Side-chain substitutions in a nanobody against YtxJ

Target, the bacillithiol system redox-active protein YtxJ from an Acidobacteriota bacterium (possibly one domain of it): MTTYQEIESKTKLEELIRSTREHPLLIFKHSNSCGISNRAFDEFQKYLDTPESASVGNYVIVVQNSREASDELERLTGIRHESPQAILVNKGKAIWSDSHMALKKGLLLDALKNLSL

Starting nanobody: QVQLVESGGGLVQAGGSLRLACIASGRTSGNSFMAWFRQAPGKEREFVAAINLRAGSTYYGESVKGRFTISRDNAKNTVYLQMNRLKPEDTAVYFCAAIEMALLFTLDPSDYDFWGQGTQVTVSS

This is the structural model for those sequences.
């Protein structure tokens, strides 16, 4: 039932990171020309159907469309860019990330447990 | 756990200089920024300067820009504040602070995870 929004600019990314004082974010980096990323994106959409996904703001960076935002996220976090990749941000900090074939619905749900720490 | 210890405070005449040091110990590898704040009696803590420990970029409050310089020695886990052309209005307790894994620079003291005990700086006329 939860929707996602795209992050298309460096400015939007920074505004969203600052907003994590109030609401955590899950950011999914997606390459729409990559089969592994497309499969992970299907899993991300299954994750969005869960009630748990409403506990965070859910965002996507489509790398082909938004290179500035993708590059900025890498620069800010120090986490090497991958696609597919998911990063959980809370209180201005990247508190969890993972990438590649591991990005399934269950892993994304498990990542939300880091918010209780 | 990170511990921060300030040193270098004292009494100085207006126009003079002081150099503060803040030594970090414990699990310091997660620190992304270190900063100096100051608090005069009856006032809120005021941002003075910060440094990104990874990138080396520096940030200054408007009232100290051009007079104060923040620097680091990562090998010693130490951050310095060189304070030049001191004025009576610089009189305050100066606090060292650190924030762990922050993605963006912040002026807000409530965002900082670790704090030192403070060192008094008094500038006489």
């Amino acid at each position: 039932m939860t929707t996602y929004q795209e992050i298309e600019s460096k400015t939007k990314l920074e505004e969203l990171i600052r907003s994590t004082r109030e609401h955590p974010l899950l950011i999914f980096k997606h390459s729409n020309s990559c089969g592994i990323s497309n499969r992970a994106f299907d899993e991300f959409q299954k994750y969005l159907d869960t009630p748990e996904s409403a506990s965070v703001g859910n965002y996507v960076i489509v790398v082909q469309n938004s290179r500035e935002a993708s590059d900025e996220l890498e620069r800010l976090t120090g986490i090497r860019h991958e696609s597919p990749q998911a990063i959980l941000v809370n209180k201005g900090k990247a508190i969890w990330s993972d990438s590649h074939m591991a990005l399934k619905k269950g892993l994304l749900l498990d990542a939300l447990k880091n918010l209780s720490l | 756990q990170v511990q921060l210890v300030e040193s270098g405070g004292g009494l100085v005449q207006a126009g003079g200089s002081l150099r503060l040091a803040c030594i970090a110990s414990g699990r310091t590898s997660g620190n992304s920024f270190m900063a100096w704040f100051r608090q005069a009696p009856g006032k809120e803590r005021e941002f003075v300067a910060a440094i990104n420990l990874r990138a080396g970029s520096t940030y200054y409050g408007e009232s100290v820009k051009g007079r104060f310089t923040i620097s680091r020695d990562n090998a010693k886990n130490t951050v310095y504040l060189q304070m030049n052309r001191l004025k009576p209005e610089d009189t305050a307790v100066y606090f060292c602070a650190a924030i762990e894994m922050a993605l963006l620079f912040t002026l807000d003291p409530s965002d900082y995870d670790f704090w030192g005990q403070g060192t008094q700086v008094t500038v006489s006329s």

Numbering runs sequentially along each chain, without an antibody scheme. The target site combined helical residues (E14, I17, R18, R75, L76, T77), strand residues (V89, K93, A94) and loop residues (G78, K91, G92). All structures and changes in binding described here were computed, and none was measured.

The starting binder engaged this site through CDR3. Its L103 sat against target I17, L76, T77, V89, G92 and K93, with a backbone hydrogen bond to G92, and its L104 lay against target E14, I17, R18 and L76. The backbones of binder E100 and F105 hydrogen-bonded to target K93 and R18, respectively, while binder D111 and D113 formed salt bridges with target R21 and K93. Each candidate was built on and compared with the best design so far, called the template. Substitutions always refer to the binder.

R54I/A102Q/L103M came out behind in the prediction. In the template, CDR2 residue R54 grazed target R75 and L76, and A102 grazed target G92 and K93. The candidate could not be placed with confidence, so its contacts were unknown. Flexible methionine may have filled the space of L103 less well, but any of the three substitutions could have been responsible.

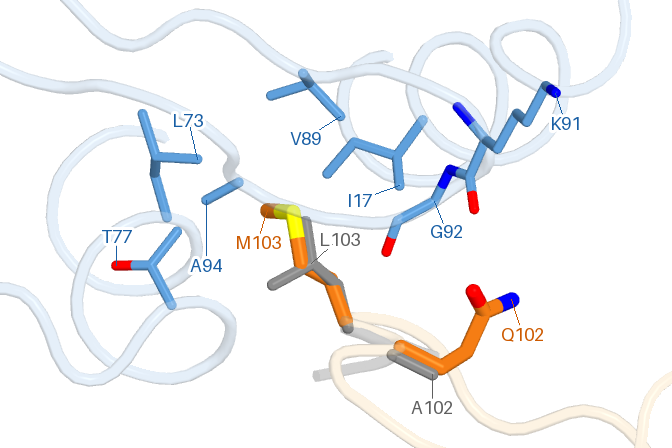
L103M and A102Q near target I17, T77, V89 and G92, with old side chains gray, new ones orange and target residues blue. Dashes in these pictures mark polar contacts in a single prediction; the text goes by what most predictions agree on, which may be fewer bonds.

N31L/F33I was predicted to be helpful and became the template. Neither CDR1 position touched the target consistently, before or after. Elsewhere, binder A55 settled against target R75, and binder D113 lost its salt bridge to target K93. An indirect effect on the neighboring loops was possible, but the contacts did not explain the gain.

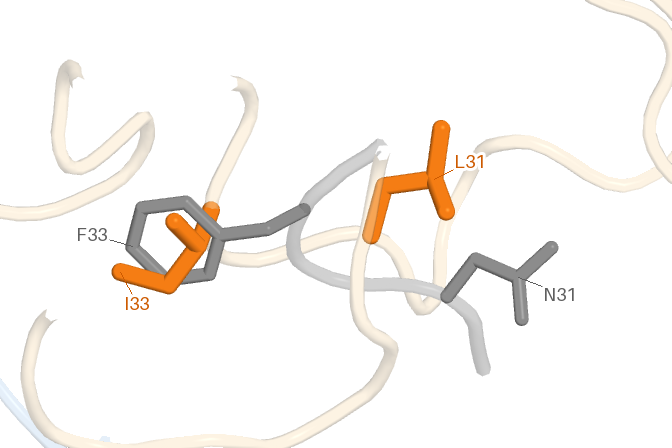
N31L and F33I, with no target residue close enough to draw.

N52H, in CDR2, fell behind in the prediction. The asparagine had only brushed target L76, whereas the histidine ring rested against it. That closer contact did not account for the loss, and it showed that touching more of the target need not improve a design.

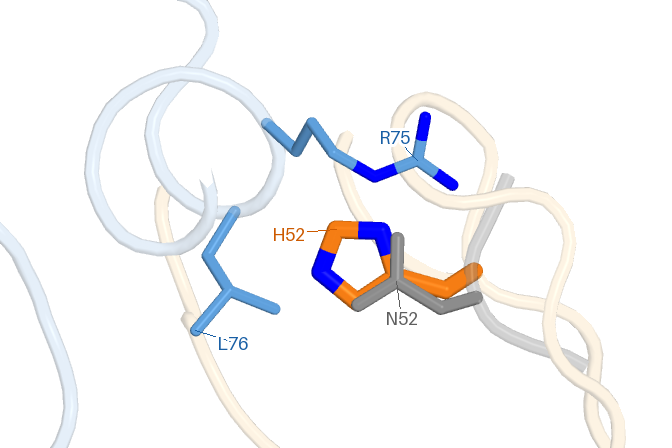
N52H beside target R75 and L76.

R54Y/A55F/L104I was predicted to be very harmful. In the template, R54 hydrogen-bonded to the backbone of target T77, A55 touched target R75, and L104 lay on the helix carrying target I17. No reliable binding arrangement emerged. Two new aromatic rings could have crowded CDR2, or isoleucine, which branches closer to the backbone than leucine, could have fitted poorly at 104.

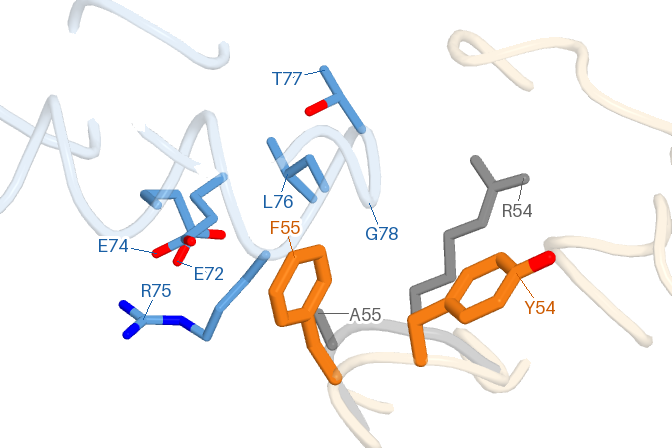
A55F and R54Y overlaid on the template's pose, near target R75, L76, T77 and G78.

With R54Q/L104Y, the prediction dropped far behind the template. The candidate replaced both the arginine that reached the target T77 backbone and the leucine against target E14, I17, R18 and L76, and its placement was uncertain. Tyrosine may have been too bulky for the leucine's spot, although the shorter, uncharged glutamine could also have contributed.

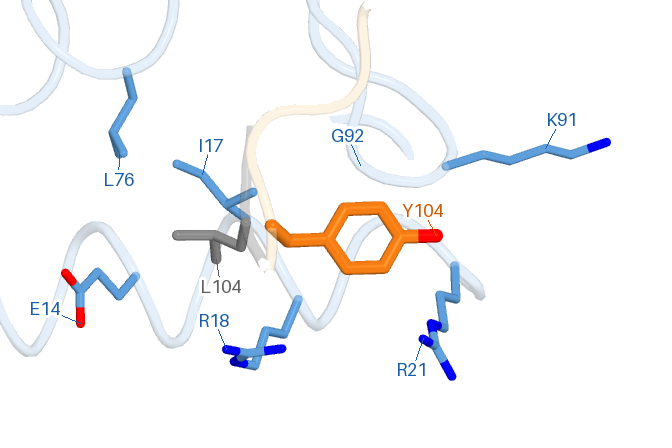
L104Y overlaid on the template's pose, near target E14, I17, R18 and L76.

N52V/L103Y also came out far behind in the prediction, with no dependable model of the complex. Binder N52 had made only glancing contact with target L76, while L103 had been nestled among target I17, L76, T77 and V89. A large ring with a polar tip seemed a poor match for that mostly nonpolar patch, though the valine's part was unknown.

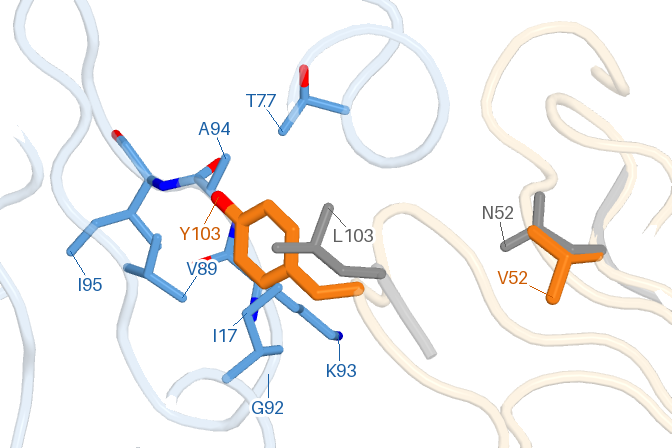
L103Y and N52V overlaid on the template's pose, with target I17, T77, V89 and G92.

M101L, in CDR3, was predicted to be harmful. Methionine and leucine both leaned on target K93, whose long hydrocarbon stem can accommodate a nonpolar neighbor. The backbone of binder A55 even gained a hydrogen bond to target R75, so the contacts left the decline unexplained.

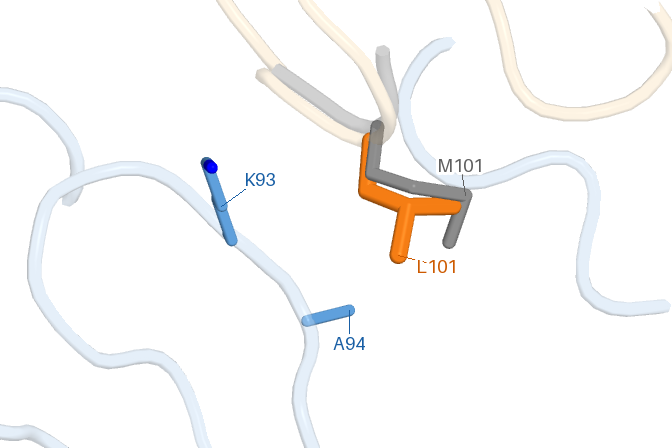
M101L next to target K93 and A94.

The prediction for A102S/D111S put it far behind. Binder A102 had lightly touched target G92 and K93, and D111 had paired with target R21; the candidate found no convincing position. Serine at 111 could not keep the salt bridge, and serine at 102 added a hydroxyl that would need a partner if buried. Either might have been costly.

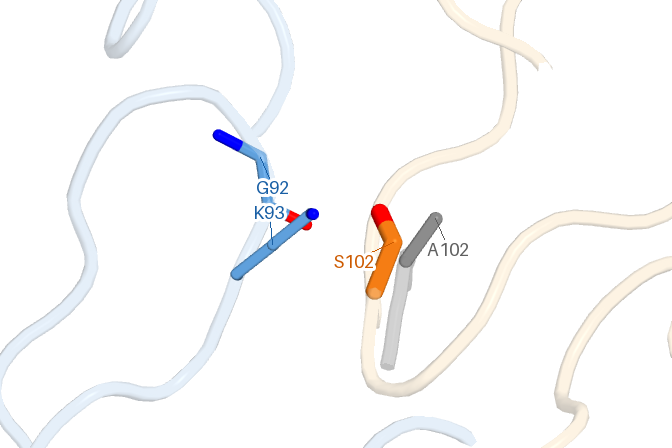
A102S overlaid on the template's pose, beside target G92 and K93.

N52H/M101L/A102L came out ahead in the prediction and was carried forward as the template. Binder H52 now both rested on target L76 and hydrogen-bonded to its backbone. L101 stayed on target K93, and L102 pressed against target G92 and K93, which alanine had hardly reached. Binder L103 added contact with target A94, while F105 lost its backbone hydrogen bond to target R18.

N52H and M101L had each been unfavorable alone, so their value apparently depended on context. The larger nonpolar side chain at 102 plausibly helped seat the loop, but A102L was never tried alone, and the gain belonged to the combination.

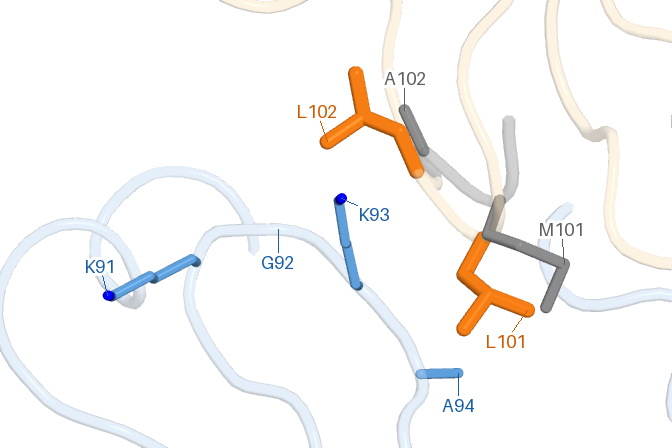
M101L and A102L along target K91, G92, K93 and A94.

S57T/L101F was predicted to do substantial harm. Threonine at CDR2 position 57 skimmed target R75 just as serine had, and phenylalanine at 101 lay on target K93 as leucine had. The rigid ring might have fitted less comfortably, but the contacts offered no clear reason for so large a loss.

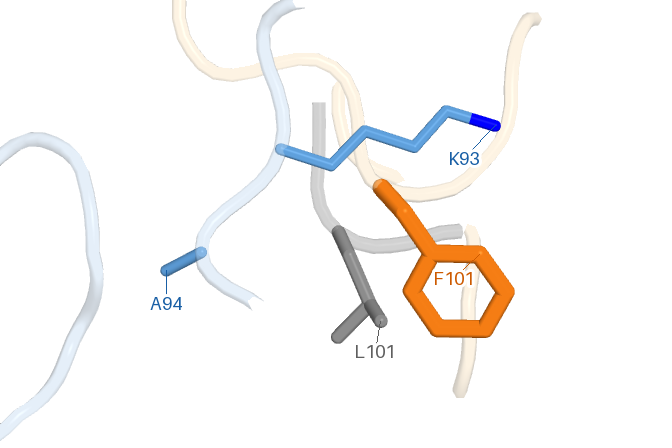
L101F beside target K93 and A94.

L102F/L103S landed far behind in the prediction and could not be positioned reliably. The template's leucines had covered target G92 and K93 and the patch around target I17 and V89. Small, polar serine probably left that patch underfilled, and phenylalanine at 102 may have added a separate problem of fit.

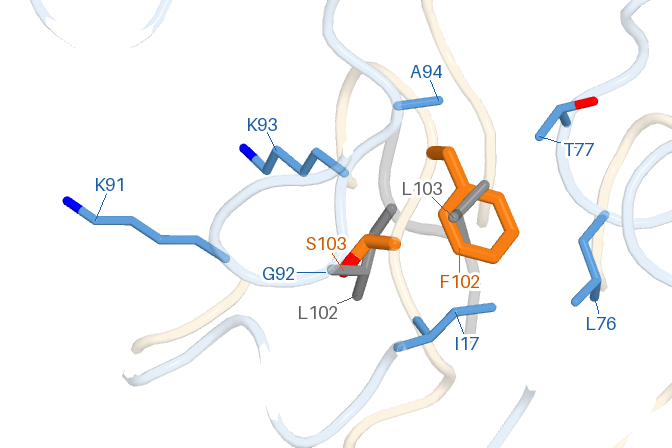
L103S and L102F overlaid on the template's pose, near target I17, L76, T77, G92 and K93.

For R54L/S57W, the predicted effect was strongly harmful. In this template, R54 lay against target G78 and S57 was just within reach of target R75. The resulting complex was too uncertain to interpret. Leucine offered no side-chain hydrogen bonds to the nearby target backbone, and tryptophan needed much more room than serine, so both were possible causes.

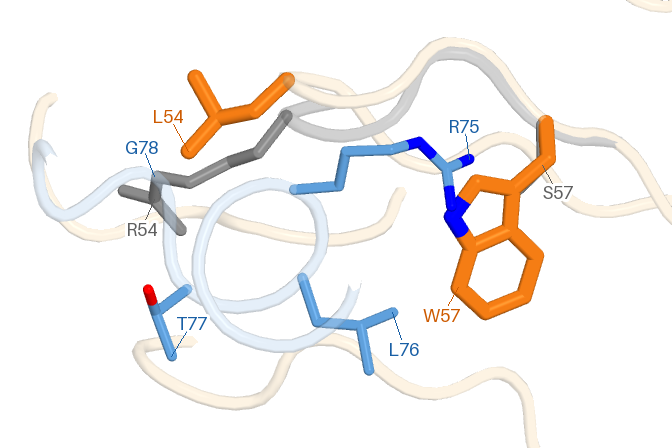
S57W and R54L overlaid on the template's pose, near target R75, L76, T77 and G78.

L102I/L104V trailed far behind in the prediction, without a trustworthy binding geometry. Binder L102 had covered target G92 and K93, and L104 had contacted target E14, I17, R18 and L76. Both replacements remained hydrophobic but branched at the first side-chain carbon, and valine was also shorter. The result suggested that shape mattered at one or both positions.

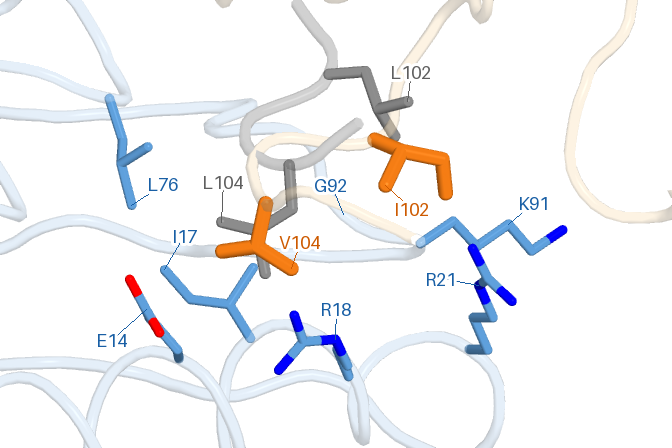
L104V and L102I near target E14, I17, R18, L76 and G92.

L103V by itself was predicted to be severely harmful. The leucine had touched target I17, L76, T77, V89, G92, K93 and A94, and its backbone had hydrogen-bonded to target G92. With valine, one carbon smaller, the binder could no longer be placed confidently. This isolated 103 as a sensitive position. Since the candidates carrying methionine, tyrosine or serine there had also lost, the likeliest reading was that the patch suited leucine's particular reach and shape.

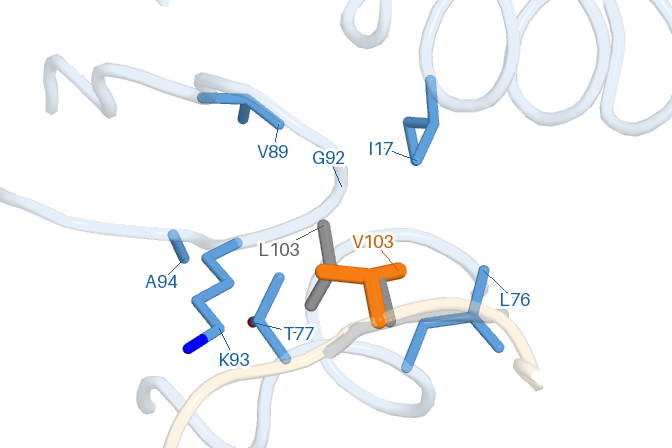
L103V among target I17, L76, T77, V89, G92 and A94.

R54N/A55Q/L101M came out well behind in the prediction, a large drop. Where R54 had touched target G78, asparagine made no lasting contact. Binder Q55 kept alanine's contact with target R75 and added a hydrogen bond to its backbone, and M101 remained on target K93. Meanwhile, binder H52 lost its packing against target L76, and L102 lost contact with target K93. Both loops may have shifted, at a cost the new hydrogen bond did not repay.

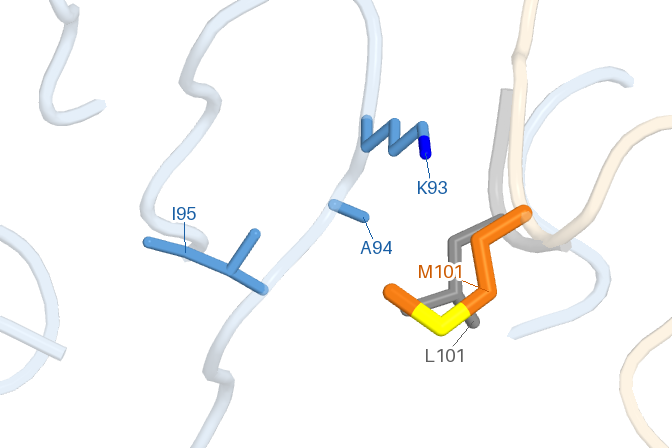
L101M near target K93, A94 and I95.

L102I/L103Y/D111N was predicted to be highly harmful, and no credible arrangement on the target was found. It altered the leucine on target G92 and K93, the leucine in the nonpolar patch, and the charge paired with target R21. The loss fitted the sensitivity of position 103, though the other substitutions could have shared the blame.

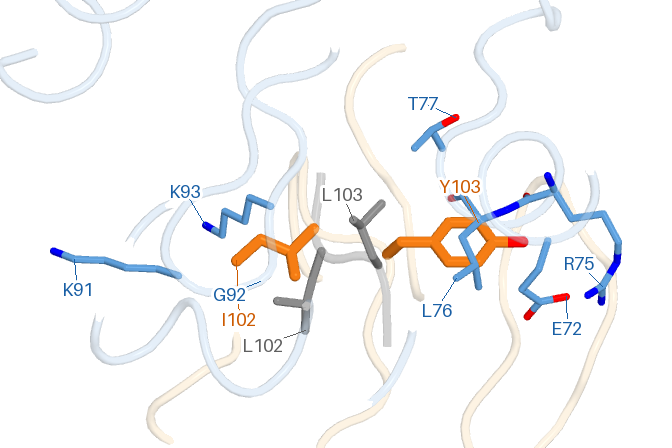
L103Y and L102I overlaid on the template's pose, near target L76, T77, G92 and K93.

R54N alone came out ahead in the prediction and became the template. Arginine had rested on target G78; asparagine kept that contact, added target T77 and hydrogen-bonded to the backbone of target L76. Binder L103 gave up its contact with target K93. The short amide appeared well suited to this stretch of backbone. Its earlier appearance in a losing candidate therefore probably reflected A55Q, L101M or their interplay with it.

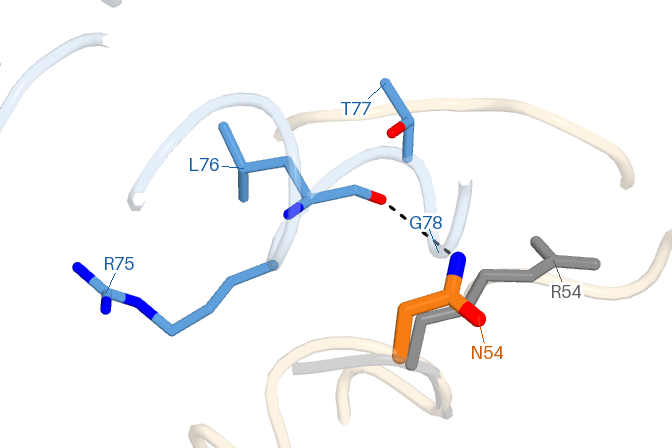
R54N beside target R75, L76, T77 and G78.

That candidate was the best overall, carrying N31L/F33I/N52H/R54N/M101L/A102L. It came out far ahead of the starting nanobody in the prediction, with a confidently modelled interface.

Final nanobody: QVQLVESGGGLVQAGGSLRLACIASGRTSGLSIMAWFRQAPGKEREFVAAIHLNAGSTYYGESVKGRFTISRDNAKNTVYLQMNRLKPEDTAVYFCAAIELLLLFTLDPSDYDFWGQGTQVTVSS

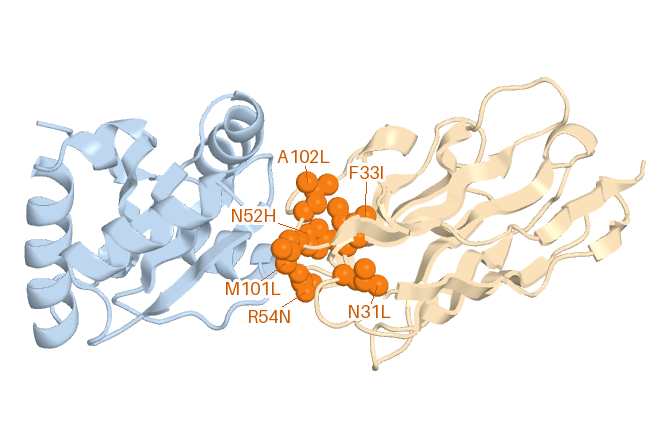
The final complex, with the target pale blue, the binder pale orange and side chains that differ from the start as orange spheres.

Against this target, the predictions favored a run of four leucines in CDR3. Binder L103 had the clearest support, filling the patch of target I17, L76, T77, V89, G92 and A94 while hydrogen-bonding to G92 through its backbone. L104 covered target E14, I17, R18 and L76, and every candidate that replaced it lost heavily, although all carried other substitutions. L101 and L102 provided nonpolar contact along target K93, with L102 also on G92 and the L101 backbone bonded to target A94. Binder D113 again paired with target K93 in the final model, though an earlier gain had come despite losing that bridge.

In CDR2, the predictions favored a close fit along target R75 to G78: histidine at 52 against L76, a short polar asparagine at 54 bonded to the L76 backbone, and a small alanine at 55 against R75, with a backbone hydrogen bond to it. H52 and L101 paid off only together with L102, and the CDR1 pair helped without steady target contact. The clearest thing to avoid was shortening L103. On weaker evidence from combined substitutions, the predictions also disfavored new aromatic side chains at 54, 55, 57 and 101 to 104, isoleucine or valine in place of the CDR3 leucines, and removing the charge at binder D111.